# Designing a minibinder against a sialidase domain-containing protein from Actinomycetota

Target: MAVRDPDTGAPVRTGAGLPAVAVDSSTGGNGTLYVAWADSRFSGGVRDDIALSKSTDGGLTWSTPTKVNQTTGSAPAFTPAVSVSGDGTVAVTYYDFRNNTSDPNTLPTDSWIVYSADHGATWGGEQRITPVSFDMDTAPVAPAARGHFLGEYEGLTHSGNTFLPFFAQTNSGNTANPTDIFFTTATP

Starting binder: TLYRFRIPRIAPGVRRARFRFGNLEITLFLLFEDGSIHIIQAIASPPSDDDDDDDVLPVSEAR

Folding the sequences together gives this model.
């Protein structure tokens, strides 16, 4: 589904429908595959949320997609990443607009991480990655009329049981250098 | 703590960036498009014995 500024309807280019993939290489994970993507099915087609499906049989069959983002209200979530740590914990990152206000001149945006310690059965422990919202309205506008965008892929890796999200965000309206790559460490 | 690193944007295209973070070597595969950055892949690994000054980028804390 197309993502838009909730206040103005301005388009945001997110790579909607592009999947993120990870494999559980831990001893108890048995090579389980995880796929996450933006999907509007959980709202009846009104907004995108983050869907996840898993396969325990090498990609032959896949679980019924479930919503894993903890986004509150009616704000869309988009551009997921997924990783599985050394102990089999699954992490999913995503942007959303949950902290948006009625101000049409800004689009506050945040990145979040959520975890499953039970191989994708339940999800929780959501943490805010962006300590201060950034403004999507200052992101570059794509020439193909796709709207503001940061990139259609974000990074998520791990070392042992620590996750490292890598993501683009805006630089406080700096027009000469509108975005940079940011990262942090995160643990459940 | 949120960290930032700036990658000079000379032209569109795919690049590999490497840097040290503690005892890890971080490798990013990036696609630059229309002033924005796709992060195609991120890898954390133990440091290499090879020349690890190649493609190393400066890292700073975001304030």

Every structure and binding effect here was predicted by computer, not measured.

## Trial 1: F5Y/D34E/A42M

We began with three substitutions. The binder's F5 lay against target I181 and F183, D34 touched target P143, and A42 met target T157 and F166, with a backbone hydrogen bond to T157.

Binding after F5Y/D34E/A42M was predicted to be weaker, so we kept the starting design. Y5 added F166 and E34 stayed on P143, while M42 reached G155 and L156 but lost the hydrogen bond. That loss may have mattered, though we could not separate the three effects.

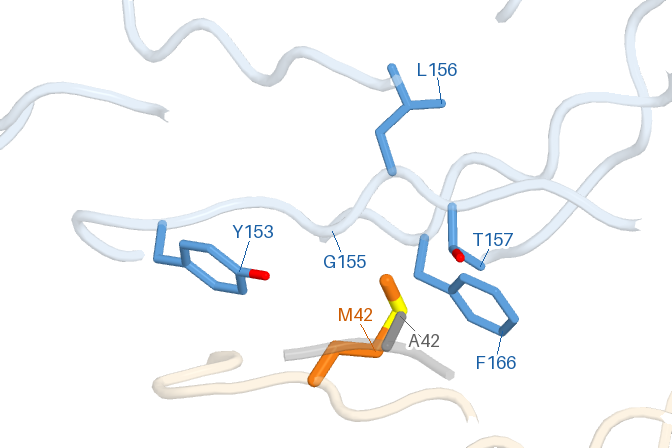
A42M near target G155, L156, T157 and F166, with the old side chain gray, the new one orange and target residues blue. Each close-up shows one of several predicted models, with close polar atoms joined by dashes; the discussion ignores those that don't recur across predictions.

## Trial 2: F5T

Next, F5 changed alone. It sat in the binder's first strand, touching target I181 and F183 and pairing with I181 backbone to backbone.

We examined binding for F5T, and the prediction was rough parity with the best design so far, which stayed in place. T5 kept the pairing and the F183 contact, and added a hydrogen bond to the I181 backbone. Apparently the ring was dispensable.

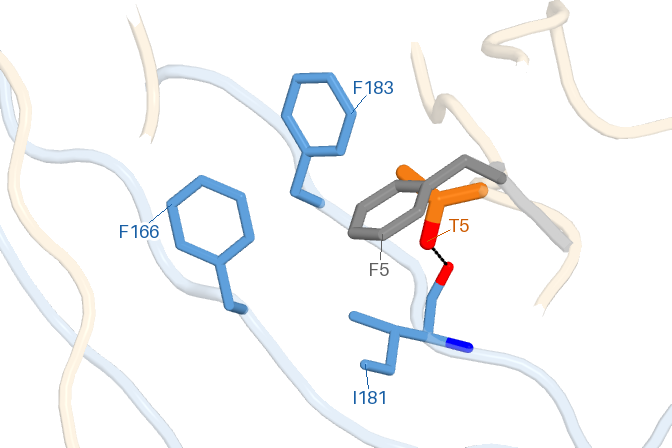
F5T beside target F166, I181 and F183.

## Trial 3: R4H/I26M/L28M

The binder's R4 rested on target D180 and F182. In the third strand, I26 and L28 touched target F166, and L28 also touched I181.

For R4H/I26M/L28M, predicted binding was lower, and the variant was dropped. Those contacts survived, H4 hydrogen-bonded to D180, and M26 reached target L164. Elsewhere, three binder residues lost contacts, but no single cause stood out.

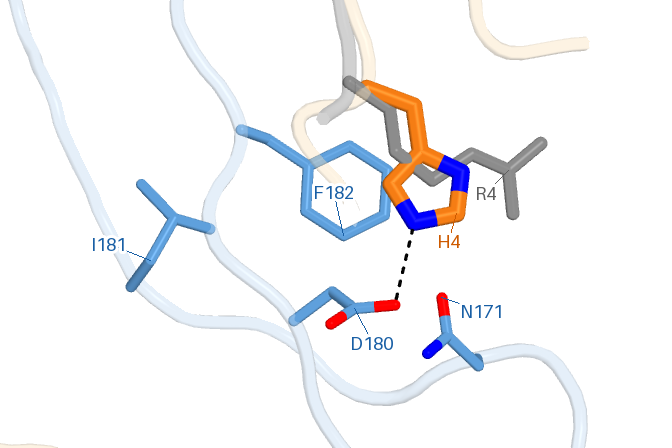
R4H beside target N171, D180 and F182.

## Trial 4: G35Y

G35, in a binder loop, made a backbone hydrogen bond to target T179.

Binding after G35Y was computed to be weaker, and glycine stayed. Y35 touched target P140, but the T179 bond disappeared, along with binder E33's salt bridge to target R13 and binder S36's hydrogen bond to target F149. The loop may have needed glycine's small size or backbone freedom.

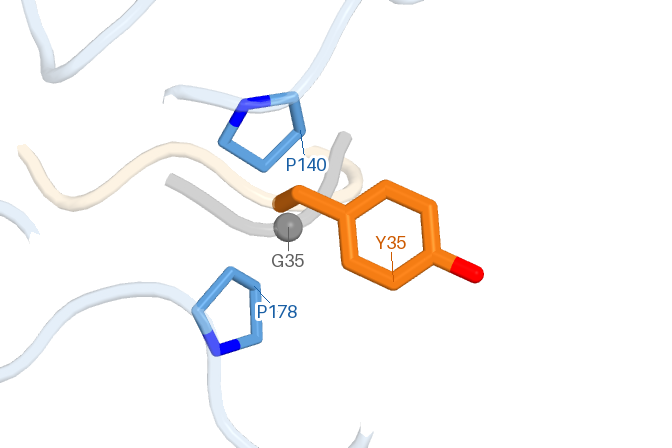
G35Y near target P140 and P178.

## Trial 5: F5Q

We returned to the binder's F5, on target I181 and F183.

For F5Q, the predicted result was a large loss relative to the best design so far, and we discarded it. No reliable bound arrangement emerged. A long polar side chain probably suited this hydrophobic surface much less than threonine's compact one.

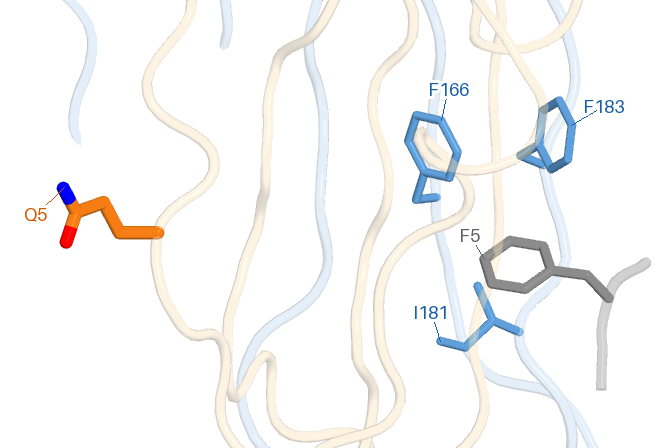
F5Q laid onto the earlier design's pose, beside target F166, I181 and F183.

## Trial 6: H38L

H38, in the binder's fourth strand, touched target G151, E152 and Y153, and hydrogen-bonded to the E152 backbone.

For H38L, modelled binding was lower, so histidine remained. L38 touched only F149 and G151. Leucine's side chain cannot form hydrogen bonds, which likely made it a poorer partner for this target loop.

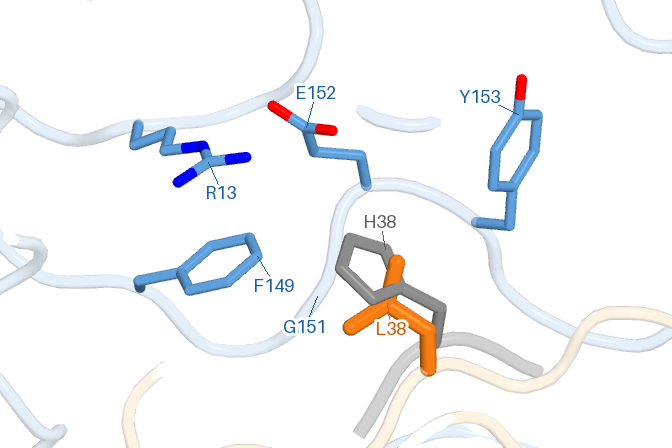
H38L beside target F149, G151, E152 and Y153.

## Trial 7: F5I

Here isoleucine replaced the binder's F5 against target I181 and F183.

Binding after F5I was predicted to be stronger, and this became the best design so far. I5 kept the backbone pairing and both contacts, and added target F166. Next door, binder R4 gained a salt bridge to target D180. Like threonine, isoleucine branches at its beta carbon, which favors strands; being fully nonpolar, it plausibly fitted this patch better.

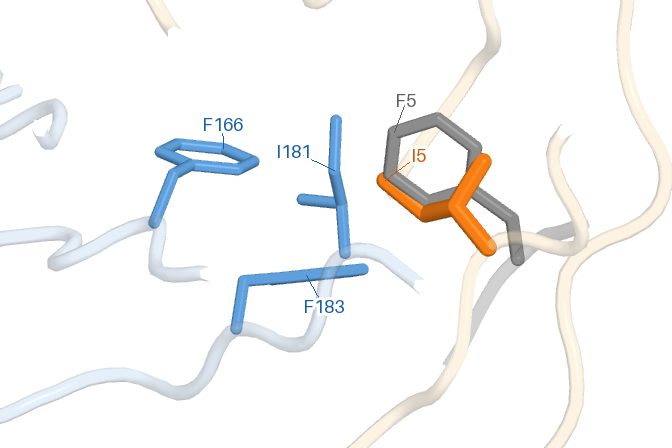
F5I beside target F166, I181 and F183.

## Trial 8: F21I

In the binder's second strand, F21 spanned target F183 and T185.

When we examined F21I, the prediction was a loss relative to the best design so far, so F21 stayed. I21 touched only F183. This position seemed to need the ring's longer reach.

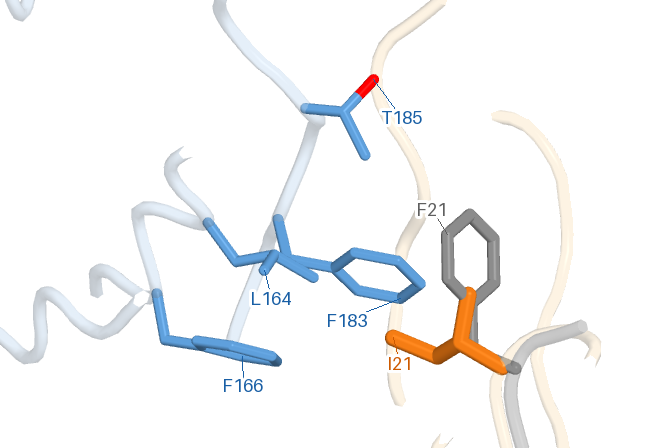
F21I near target F183 and T185.

## Trial 9: I5R/G35S

The binder's I5 nestled among target F166, I181 and F183, while G35 now only grazed target P140 and T179.

For I5R/G35S, predicted binding was far lower, and we took neither forward. The complex could not be modelled with confidence. A charge in the hydrophobic patch was the natural suspect, echoing F5Q, but G35S could have contributed.

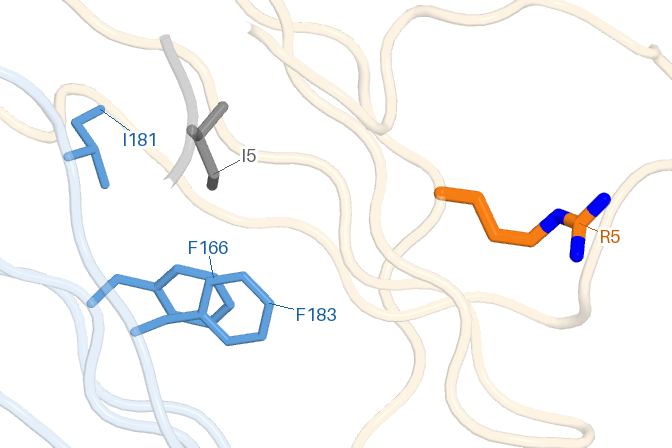
I5R laid onto the earlier design's pose, beside target F166, I181 and F183.

## Trial 10: Y3D

The binder's Y3 held target F183 through both backbone pairing and packing.

Binding after Y3D was expected to be weaker, and tyrosine was retained. D3 kept both interactions, so the contacts did not explain the result. Aspartate's poor fit to strands, or its charge beside a nonpolar ring, may have been responsible.

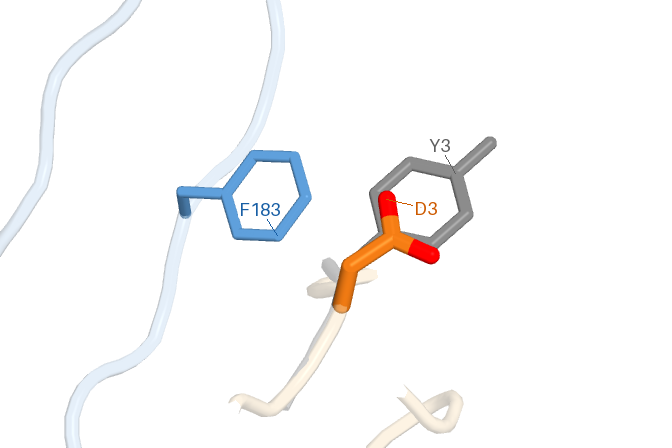
Y3D beside target F183.

## Trial 11: T1H/I37L/A44H

The binder's T1 made a backbone hydrogen bond to target T184, I37 lay on target I181, and A44 brushed target T157 and H158.

For T1H/I37L/A44H, the computed result was a large loss against the best design so far, which we kept. H1 and L37 preserved their contacts, and H44 hydrogen-bonded to T157 and the H158 backbone. However, binder E33, D34 and S36 lost contacts with target R13, F149 and L150, respectively. New hydrogen bonds did not guarantee a gain, and the culprit remained unclear.

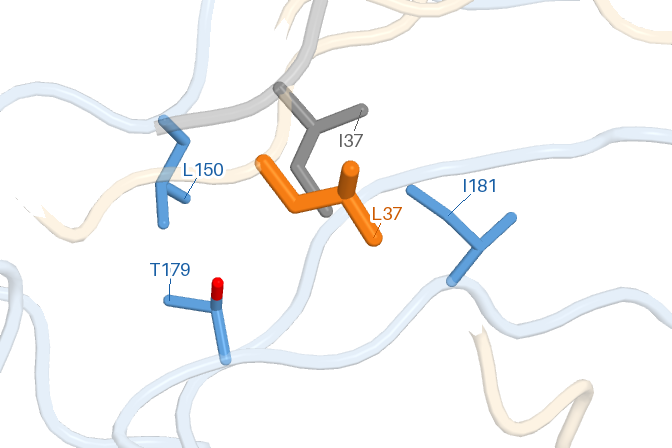
I37L beside target L150, T179 and I181.

## Trial 12: Y3F/F19M/L28M

The binder's Y3 touched target F183, F19 touched target F166 and F183, and L28 touched F166 and I181.

For Y3F/F19M/L28M, predicted binding was lower, and all three were left behind. The contacts were unchanged and offered no explanation. Perhaps flexible methionines packed less snugly, though neither was tested alone.

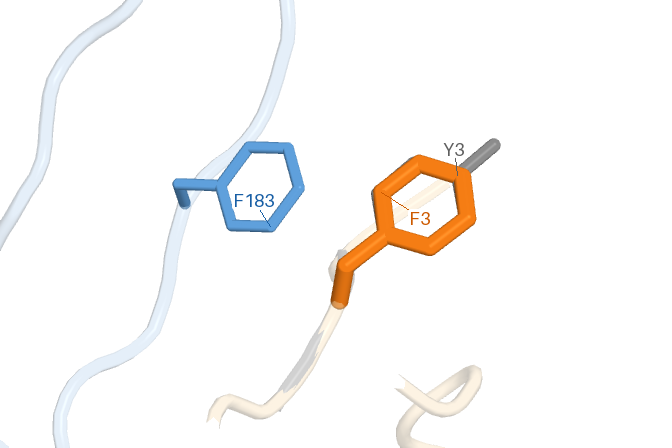
Y3F beside target F183.

## Trial 13: R4M/E33Y

The binder's R4 formed a salt bridge with target D180 and touched F182. E33 bridged to target R13, while sitting near the like charge of target E152.

Binding after R4M/E33Y was predicted to be much weaker, with no trustworthy placement of the binder, so both charges stayed. Removing two salt-bridge partners probably outweighed any relief near E152, although their separate contributions were unknown.

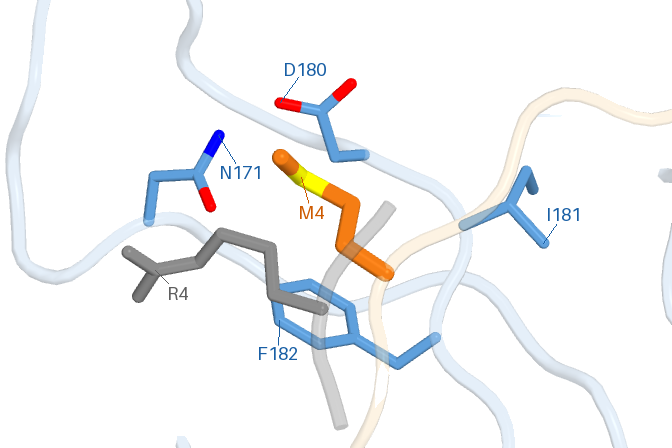
R4M near target N171, D180 and F182.

## Trial 14: I39L

I39, in the binder's fourth strand, paired with the backbone of target Y153 and touched E154, G155, F166, F167 and I181.

We examined I39L, and the modelled result was a loss relative to the best design so far, so isoleucine stayed. L39 lost the Y153 pairing and the G155 and F167 contacts, and binder E33's salt bridge also went. Moving the branch one carbon outward may have unsettled the strand.

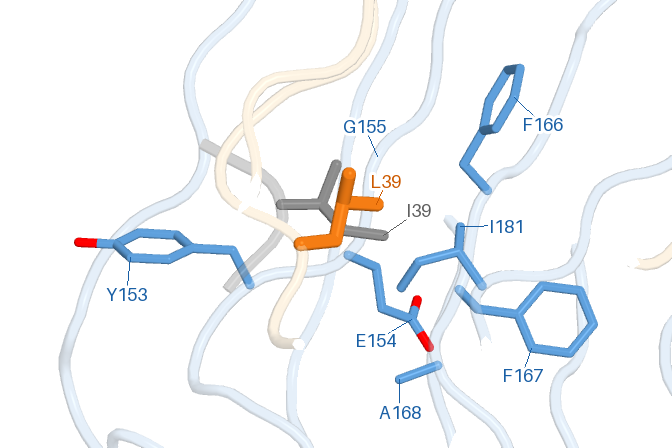
I39L among target Y153, E154, G155, F166, F167 and I181.

## Trial 15: F21H/L30K

The binder's F21 covered target F183 and T185, and L30 touched target I181.

For F21H/L30K, predicted binding was far lower, and we set the pair aside. No dependable complex was found. Both substitutions brought polarity to a largely hydrophobic face, a likely cause that we could not assign to either alone.

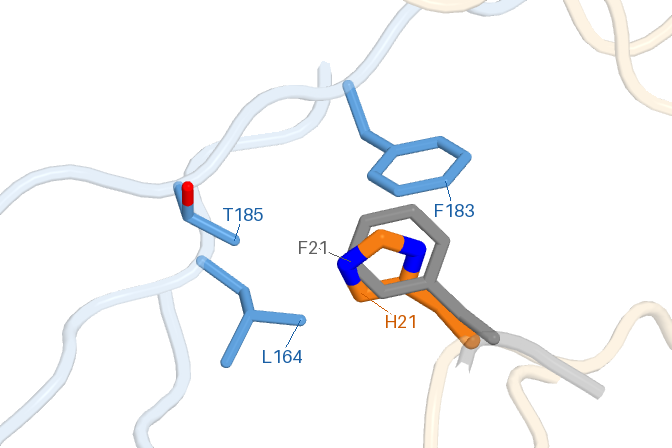
F21H near target L164, F183 and T185.

## Trial 16: S36A/S60I

The binder's S36 touched target F149 and L150 and hydrogen-bonded to the F149 backbone. S60, in the fifth strand, had no consistent target partner.

Binding after S36A/S60I was predicted to be stronger, making this the best design so far. A36 kept its packing without the hydrogen bond, I60 lightly touched target F183, and binder G35 regained its bond to target T179. Nonpolar side chains may have suited these hydrophobic neighbors, but either substitution could have driven the gain.

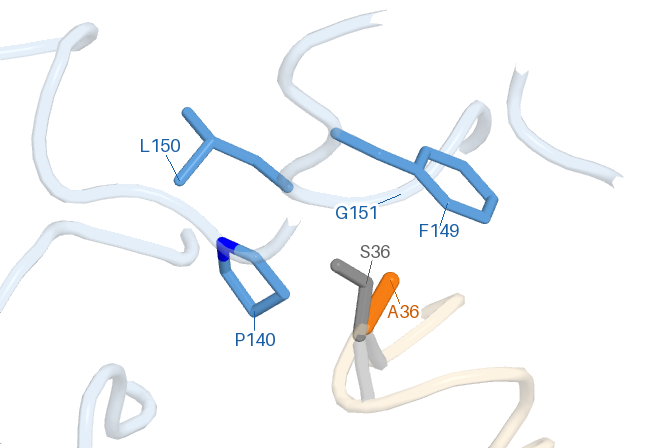
S36A beside target F149 and L150.

## Trial 17: T1M/I39V/R63V

The binder's T1 bonded to target T184 through its backbone, and R63 rested on target F182. I39 paired with target Y153 and packed against residues including F166, F167 and I181.

For T1M/I39V/R63V, the prediction was a gain over the best design so far, and we carried all three forward. M1 and V63 kept their contacts, and binder I60 settled onto target F183. V39 lost F167 but, unlike leucine, preserved the Y153 pairing. That suggested beta branching mattered here, without showing which substitution produced the gain.

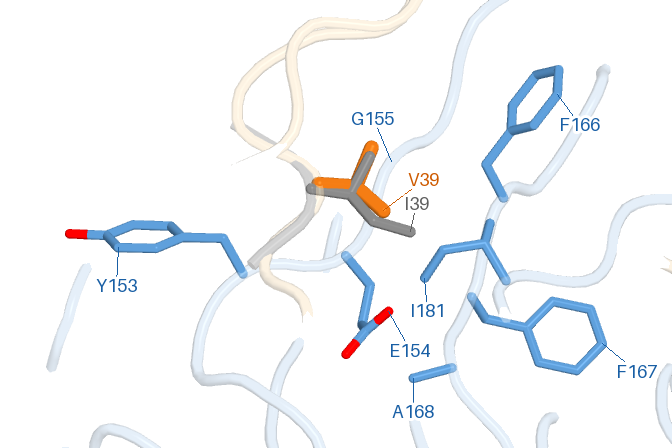
I39V among target Y153, E154, G155, F166 and I181.

## The resulting design

The best design overall carried T1M/F5I/S36A/I39V/S60I/R63V. It was predicted to bind far better than the start, with a confidently modelled interface.

Final binder: MLYRIRIPRIAPGVRRARFRFGNLEITLFLLFEDGAIHVIQAIASPPSDDDDDDDVLPVIEAV

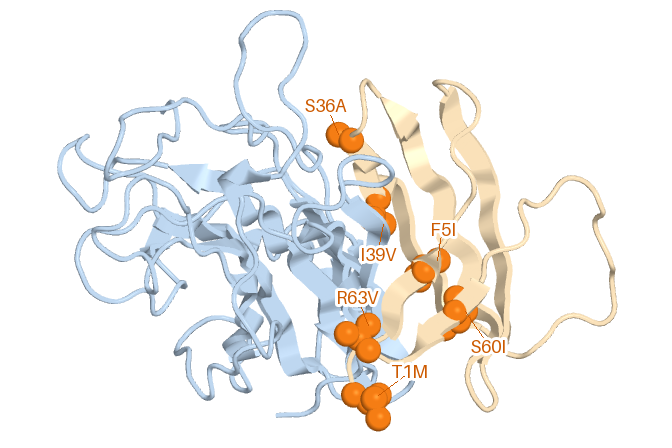
The final complex, with the target pale blue, the binder pale orange and side chains that differ from the start as orange spheres.

## What the predictions favored

This target favored backbone pairing along two edges: binder positions 3 and 5 with target F183 and I181, and binder position 39 with target Y153. The preferred side chains were beta-branched and nonpolar: isoleucine at 5, and isoleucine or valine at 39.

The target's F166, I181 and F183 formed a hydrophobic patch, covered also by binder Y3, F19, F21, I26, L28 and I37, with aromatic rings preferred at 3 and 21. Around it, the predictions favored keeping binder R4 opposite target D180, E33 opposite R13, H38 beside E152, and glycine at 35. Nonpolar residues at binder positions 1, 36, 60 and 63 did well, though only in combinations.

The predictions argued against long polar or charged side chains on that patch, aspartate at 3, bulk at 35, leucine at 38 or 39, and giving up both salt bridges.